Scientist: How does a small helical binder grip a sheet whose exposed face mixes greasy side chains with polar groups that give up water only at a cost? That is the problem posed by this site on a DUF4440 domain-containing protein from Bacteroidota.

The target sequence is MYTKTILLAIVALSSMLTTRTLAQGKEQAAVAQAVQQLKQLMIDPDKAKLESLASDDLSYGHSTGKIEDKKAFVEALTSGSSDFKTIDLTEETITVVDNTAMVRHKLMAETANDGKPGQAKLAVLLVWVKQKGNWKLLARQAVKI

The starting 66-residue minibinder is MDEEEFDFDEDGDYEDFVDAKEAFENLARVLKKLPPKGREMVLRALAEQENLFLRKILEKKRKRKQ

Computed backbone of the complex, before any changes:
Amino acid sequence: MYTKTILLAIVALSSMLTTRTLAQGKEQAAVAQAVQQLKQLMIDPDKAKLESLASDDLSYGHSTGKIEDKKAFVEALTSGSSDFKTIDLTEETITVVDNTAMVRHKLMAETANDGKPGQAKLAVLLVWVKQKGNWKLLARQAVKI
Amino acid sequence: MDEEEFDFDEDGDYEDFVDAKEAFENLARVLKKLPPKGREMVLRALAEQENLFLRKILEKKRKRKQ
């Protein structure tokens, strides 16, 4: 009688699907946490934490077209030449494929770049890569909206 | 709206466009190092981001001519 064998196969398949769904959810949550860490570090910079969050290959693109590598990105935030006082992120989407994640969101911010009050309204693309078990920022490109 | 916000010339618009093209090319070089599936997704997204950037520049230029 194959009834017990069919039942075990159904349970095994259901468990595999549930495990896969939970694993995908964990990766999306981990990327969302990395995005929140980036937001907080842009508001309140910490050199060591920024260096830990950013990939060594980071390319950070501003809405002006200016690009910073990892060193320049960290220096701009820690020096206050890029200074975000508040950041509001909306319309966020996260897509994970293997060890690569794509994040899109709208960013609205009050800034004080070089001590000069300003505002930013941006459509942001972020690319994250999982390296040694941790999500690292590989690329950012913003466009003014 | 004030006049200082609209007092950039076409050379300024051109510089922003050229700088943006170089920025997107550099980003593409970085993203091409990714594994194929993730790379395909993000390069498509980068192209979409570049198109949005170009549309914003061209919309600003068209409004100045009107």
């Amino acid at each position: 009688m194959y009834t017990k064998t069919i039942l075990l196969a159904i349970v095994a398949l259901s468990s595999m699907l549930t495990t896969r769904t939970l694993a995908q959810g964990k990766e999306q949550a981990a990327v969302a946490q990395a995005v929140q860490q980036l937001k907080q570090l842009m508001i309140d910079p910490d050199k060591a934490k920024l260096e830990s969050l950013a990939s060594d290959d980071l390319s950070y693109g501003h809405s002006t077209g200016k690009i910073e590598d990892k060193k320049a990105f960290v220096e701009a935030l820690t020096s206050g030449s890029s200074d975000f006082k508040t950041i509001d992120l909306t319309e966020e989407t996260i897509t994970v494929v293997d060890n690569t994640a794509m994040v899109r969101h709208k960013l609205m911010a009050e800034t004080a770049n070089d001590g000069k009050p300003g505002q930013a309204k941006l459509a942001v693309l972020l690319v994250w890569v999982k390296q040694k078990g941790n999500w690292k920022l590989l690329a950012r490109q913003a466009v003014k909206i | 709206m004030d006049e200082e916000e609209f007092d950039f010339d076409e050379d300024g618009d051109y510089e922003d466009f050229v700088d943006a093209k170089e920025a997107f090319e550099n980003l593409a070089r970085v993203l091409k190092k990714l594994p194929p599936k993730g790379r395909e997704m993000v390069l498509r997204a980068l192209a979409e981001q570049e198109n949005l950037f170009l549309r914003k520049i061209l919309e600003k230029k068209r409004k100045r001519k009107q």

Colleague: Nothing here is measured in a lab; the structures and the effect of every change are computed predictions. The binder lays two helices across the target's strands. Each design makes one substitution in the template, meaning the best binder so far.

Scientist: Take L31M. In the binder's first helix, L31 rests against target V127. What does methionine do?

Colleague: Predicted binding is weaker. M31 keeps V127 and also reaches target L138, so the contacts don't explain the loss. Its more flexible chain may cost more to hold in place.

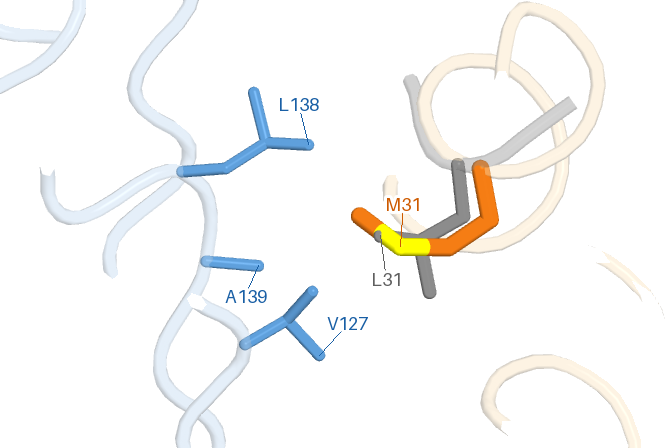
L31M beside target V127, L138 and A139, with the old side chain gray, the new one orange and target residues blue. In every panel, a dashed line is a polar contact in that particular model; a bond that most other predictions lack is treated as absent in the text.

Scientist: What about G38V, early in the second helix, where glycine only grazes target V97 and T100?

Colleague: Predicted binding hardly changes. Valine settles against both, and binder K37 gains a salt bridge to target D98. However, binder M41 loses target T95, and binder V42 trades target V127 for M102. The gains and losses may cancel.

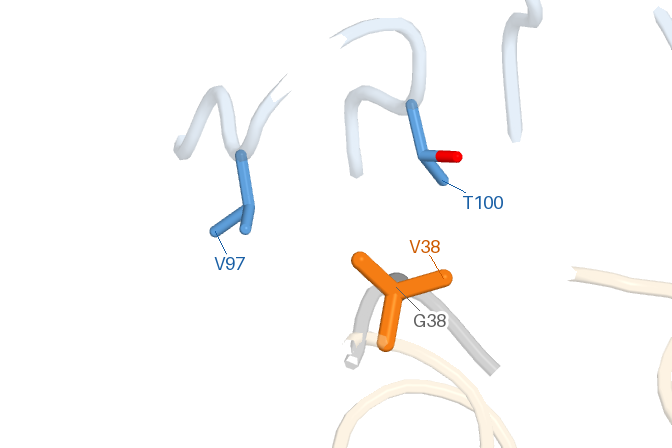
G38V with target V97 and T100.

Scientist: F24, in the first helix, lies against target Q141. How does F24L fare?

Colleague: Binding is predicted to be far weaker. No reliable pose emerges, so there are no new contacts to read. Leucine is still hydrophobic, but perhaps it cannot replace the broad, flat ring.

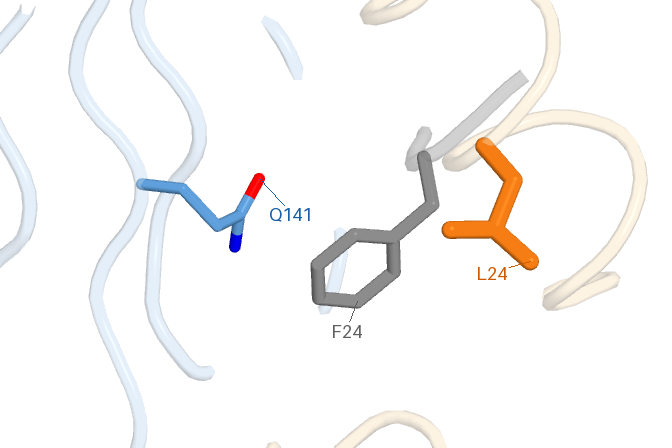
F24L with target Q141.

Scientist: Next door, A23 touches target I67. What happens with A23K?

Colleague: This design has much weaker predicted binding, and its placement on the target is uncertain. One possibility is that lysine brings a charge into a partly enclosed spot with nothing to balance it.

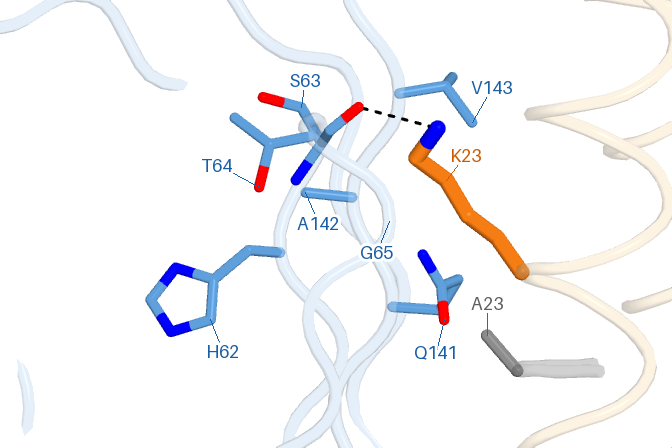
A23K with target H62, S63, T64, G65, Q141, A142 and V143.

Scientist: Back at L31 and its contact with target V127, what does L31F give?

Colleague: About the same predicted binding, so leucine stays. The ring keeps V127 and adds target A139, while binder M41 picks up target T100. There seems to be room for a larger side chain, but no reward for it.

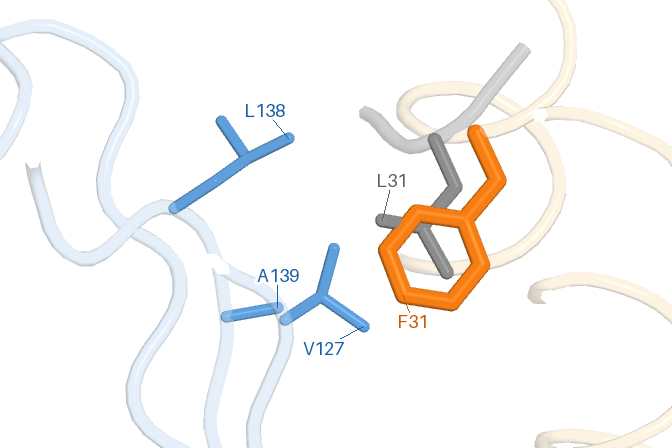
L31F with target V127, L138 and A139.

Scientist: And F24V, replacing the ring that lies on target Q141 with a small branched group?

Colleague: Predicted binding is far weaker, again without a trustworthy pose. Neither leucine nor valine stands in for phenylalanine, which suggests that its size or shape matters, whether for covering Q141 or for supporting the binder's own fold.

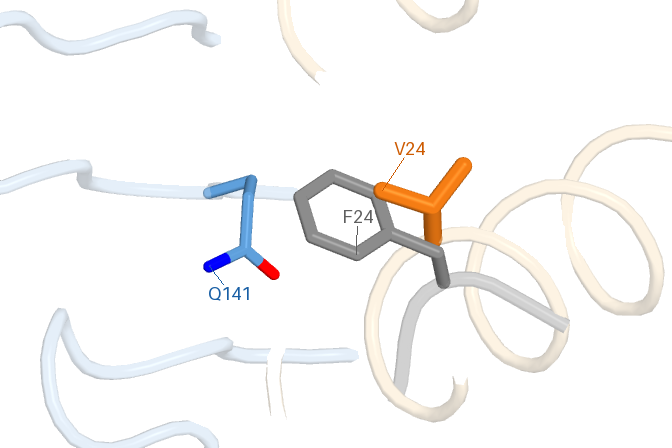
F24V with target Q141.

Scientist: In the second helix, E48 forms a salt bridge with target R104. What comes of E48W?

Colleague: The prediction is weaker binding. Tryptophan only brushes R104. An aromatic ring can stack on arginine, but this one apparently offers too little to replace the charge pair.

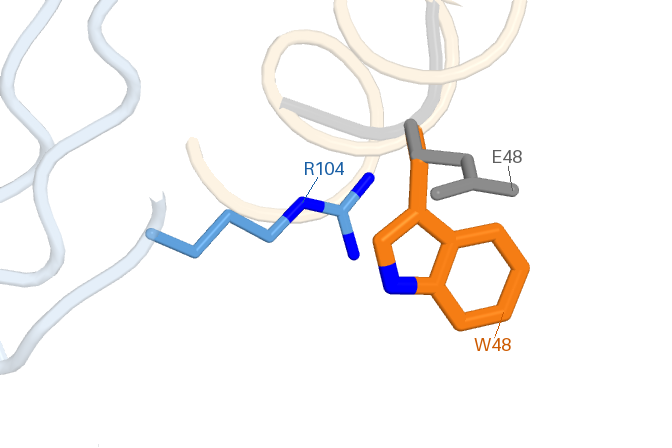
E48W with target R104.

Scientist: A20, in the first helix, has only a faint contact with target G65. Does A20H matter?

Colleague: It leaves predicted binding essentially level. Histidine makes no lasting contact with the target, so this position probably lies at the margin of the interface.

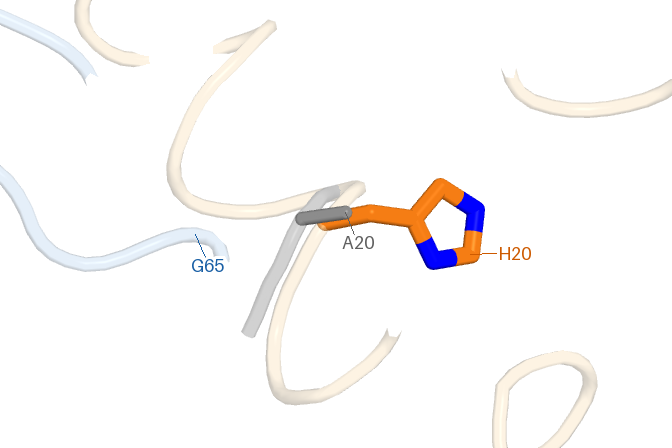
A20H with target G65.

Scientist: What does G38P do, given that the glycine scarcely reaches target V97 and T100?

Colleague: Predicted binding is stronger, and this design becomes the template. Proline sits against both residues. Valine does too without any benefit, so contact alone is an unlikely explanation. Proline restricts the backbone and is often comfortable in a helix's first turn, so it may steady this end while filling the gap.

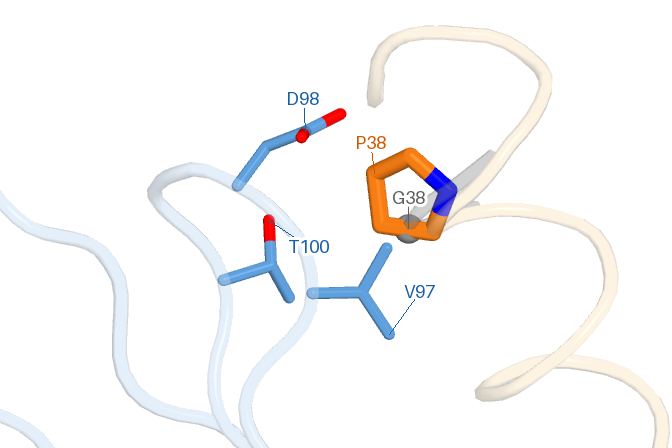
G38P with target V97, D98 and T100.

Scientist: With P38 in place, consider M1N. The binder's first residue is in a loop and has no persistent target contact.

Colleague: There is no real change in predicted binding. Asparagine doesn't engage the target either, which probably explains why its greater polarity makes little difference.

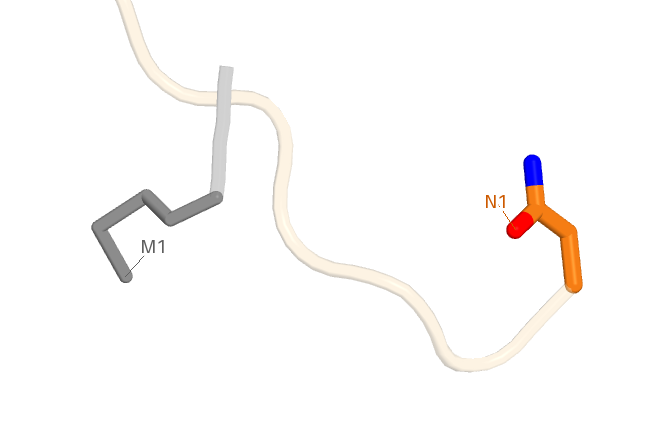
M1N, with the old binder laid onto the new pose and no target residue close enough to draw.

Scientist: E3, in the same loop, also lacks a regular partner on the target. What about E3D?

Colleague: Predicted binding stays about where it is. Aspartate keeps the negative charge on a shorter chain and likewise finds no partner, so the template is unchanged.

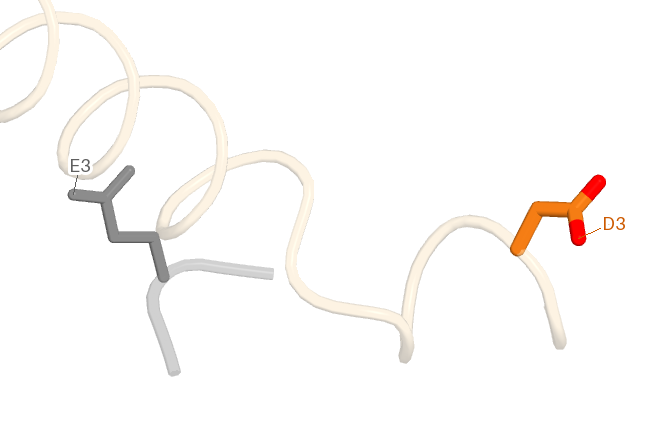
E3D, with the old binder overlaid on the new pose and no target residue near enough to show.

Scientist: V30, in the first helix, sits against target L138. How does V30F turn out?

Colleague: Much weaker binding is predicted. The ring touches target D57 and S59 as well as L138, but binder L27 loses S59, and binder Q49 no longer packs against target Q141. The extra bulk probably disturbs how both helices sit, at a cost that outweighs the added contacts.

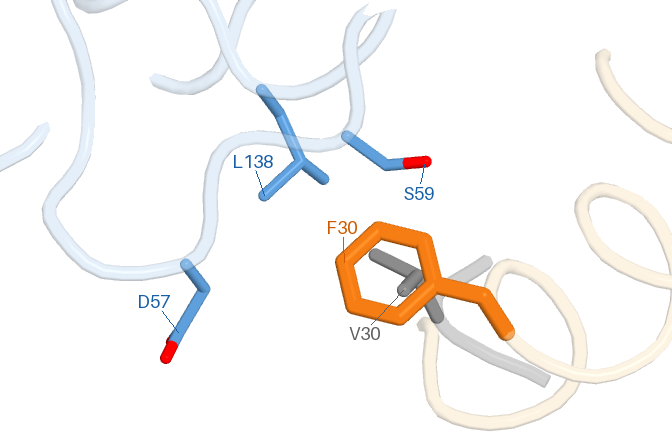
V30F with target D57, S59 and L138.

Scientist: The template's P38 rests on target V97 and T100. What follows from P38M?

Colleague: Predicted binding becomes far weaker. Methionine keeps both contacts and extends to target A101 and M102. Although there are gains nearby, binder F24, L27 and L31 lose their respective contacts with target Q141, S59 and V127. A long side chain here may lever the first helix out of place.

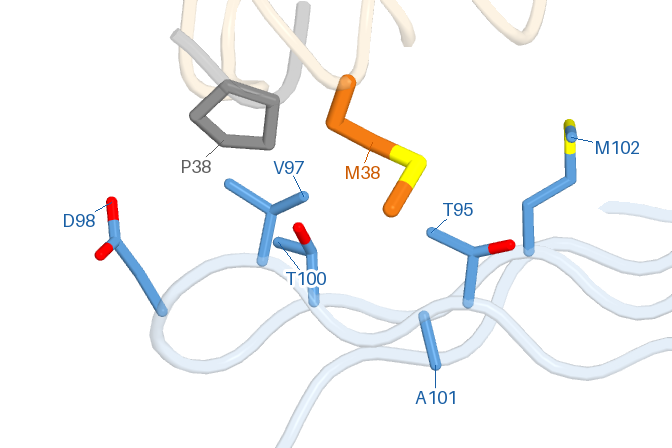
P38M with target T95, V97, D98, T100, A101 and M102.

Scientist: Q49, in the second helix, hydrogen-bonds to the backbone of target A123 and Q141 and lies against target L125, Q141 and V143. What is the effect of Q49K?

Colleague: The design is predicted to bind far more weakly. The pose shifts, K49 has no stable target contact, and binder F24 and L27 come away from target Q141. Glutamine's amide can both donate and accept hydrogen bonds, whereas lysine only donates and would bring a positive charge near target R104. Either difference could unseat the binder.

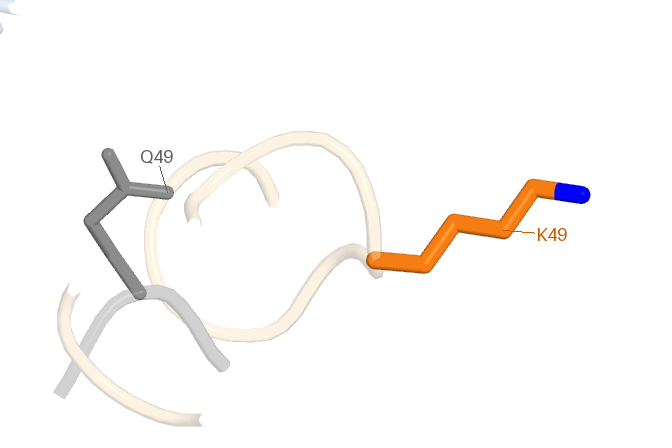
Q49K, with the old binder laid onto the new pose and no target residue within drawing range.

Scientist: And P38N, which puts a polar side chain where proline meets target V97 and T100?

Colleague: Here predicted binding is much weaker. Asparagine hydrogen-bonds to T100 but gives up V97. Binder K37 moves from V97 to a salt bridge with target D98, while binder L27 and M41 lose target S59 and T95, respectively. The new polar bonds seem a poor exchange for compact nonpolar packing and proline's rigidity.

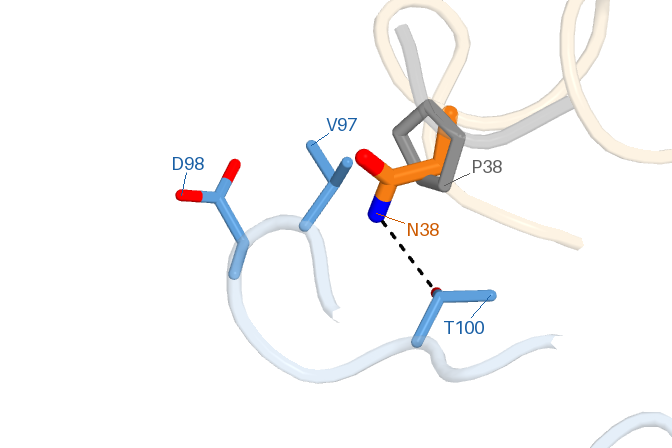
P38N with target V97, D98 and T100.

Scientist: What about A23Q, where the first helix's alanine touches target I67?

Colleague: Stronger binding is predicted, and the template now carries Q23 along with P38. Glutamine lies against target G61, G65 and I67, and hydrogen-bonds to the backbone of target H62, G65 and K66, as well as to target Q141. Binder Q49 gains a further bond to Q141, though binder A45 loses its backbone bond to target R104. So a long side chain can fit here. The contrast with lysine suggests that this spot suits a neutral amide that can pair with exposed backbone groups.

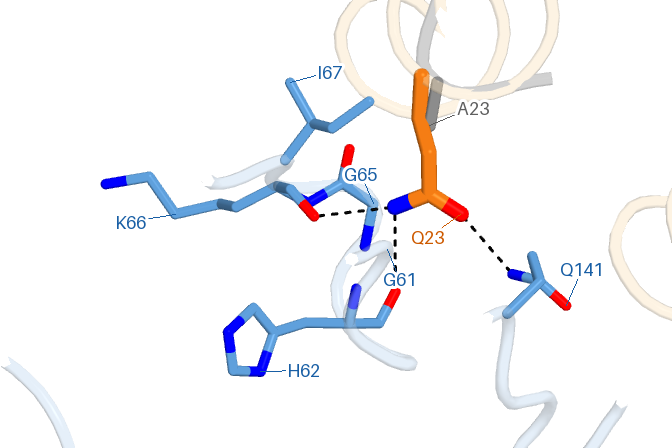
A23Q with target G61, H62, G65, K66, I67 and Q141.

Scientist: E4, in the binder's opening loop, makes no consistent target contact. Does E4Y change anything?

Colleague: Predicted binding is much the same, and glutamate stays. Tyrosine finds no lasting contact either. Binder L31 picks up target L138, with no evident benefit.

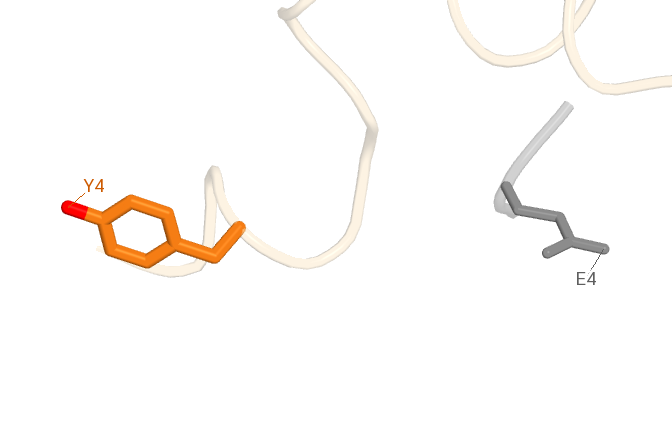
E4Y, with the old binder superposed on the new pose and no target residue close enough to appear.

Scientist: Q49N keeps the amide but shortens the chain. In this template, Q49 bonds to the backbone of target A123 and Q141, makes that further bond to Q141, and lies against target L125, Q141 and V143. What happens?

Colleague: Predicted binding comes out weaker. Asparagine hydrogen-bonds to target R104 and Q141 and still touches Q141, but it loses the backbone bonds and the contacts with L125 and V143. Binder Q23 also loses its bond to Q141, and binder F24 its contact there. The amide probably needs glutamine's reach to hold this network together.

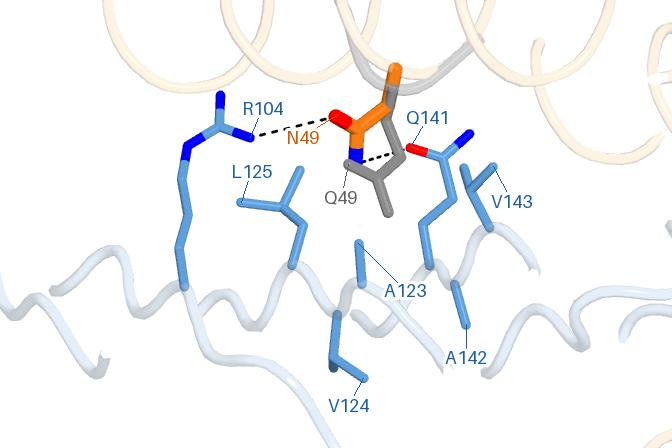
Q49N with target R104, A123, V124, L125, Q141, A142 and V143.

Scientist: Which design is best overall?

Colleague: The one carrying G38P and A23Q. It has a confidently modelled interface and far stronger predicted binding than the starting binder.

Its sequence is MDEEEFDFDEDGDYEDFVDAKEQFENLARVLKKLPPKPREMVLRALAEQENLFLRKILEKKRKRKQ

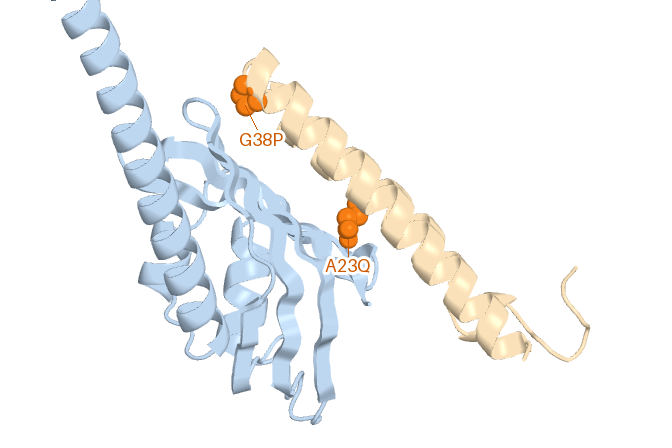
The whole final complex, with the target pale blue, the binder pale orange and the side chains that differ from the start as orange spheres.

Scientist: So what does this target want from a binder?

Colleague: The predictions favor glutamines at binder positions 23 and 49, where neutral amides reach the target's backbone and meet at its Q141. They also favor phenylalanine at 24 against that same residue, proline at 38 over target V97 and T100, and glutamate at 48 opposite target R104.

Around these lies a nonpolar layer. Compact valine at binder position 30 suits target L138, and leucine or phenylalanine at 31 suits target V127. Binder L27, L34, M41, V42, A45, L52 and F53 also pack against the target, though no design tests them. The substitutions at binder positions 1, 3, 4 and 20 make little predicted difference.

The predictions argue against lysine at 23 or 49, a shorter amide at 49, smaller aliphatic groups at 24, a bulky ring at 30, methionine at 31, methionine or asparagine at 38, and trading the salt bridge at 48 for tryptophan. They favor side chains that fit their own spot while leaving the rest of both helices seated.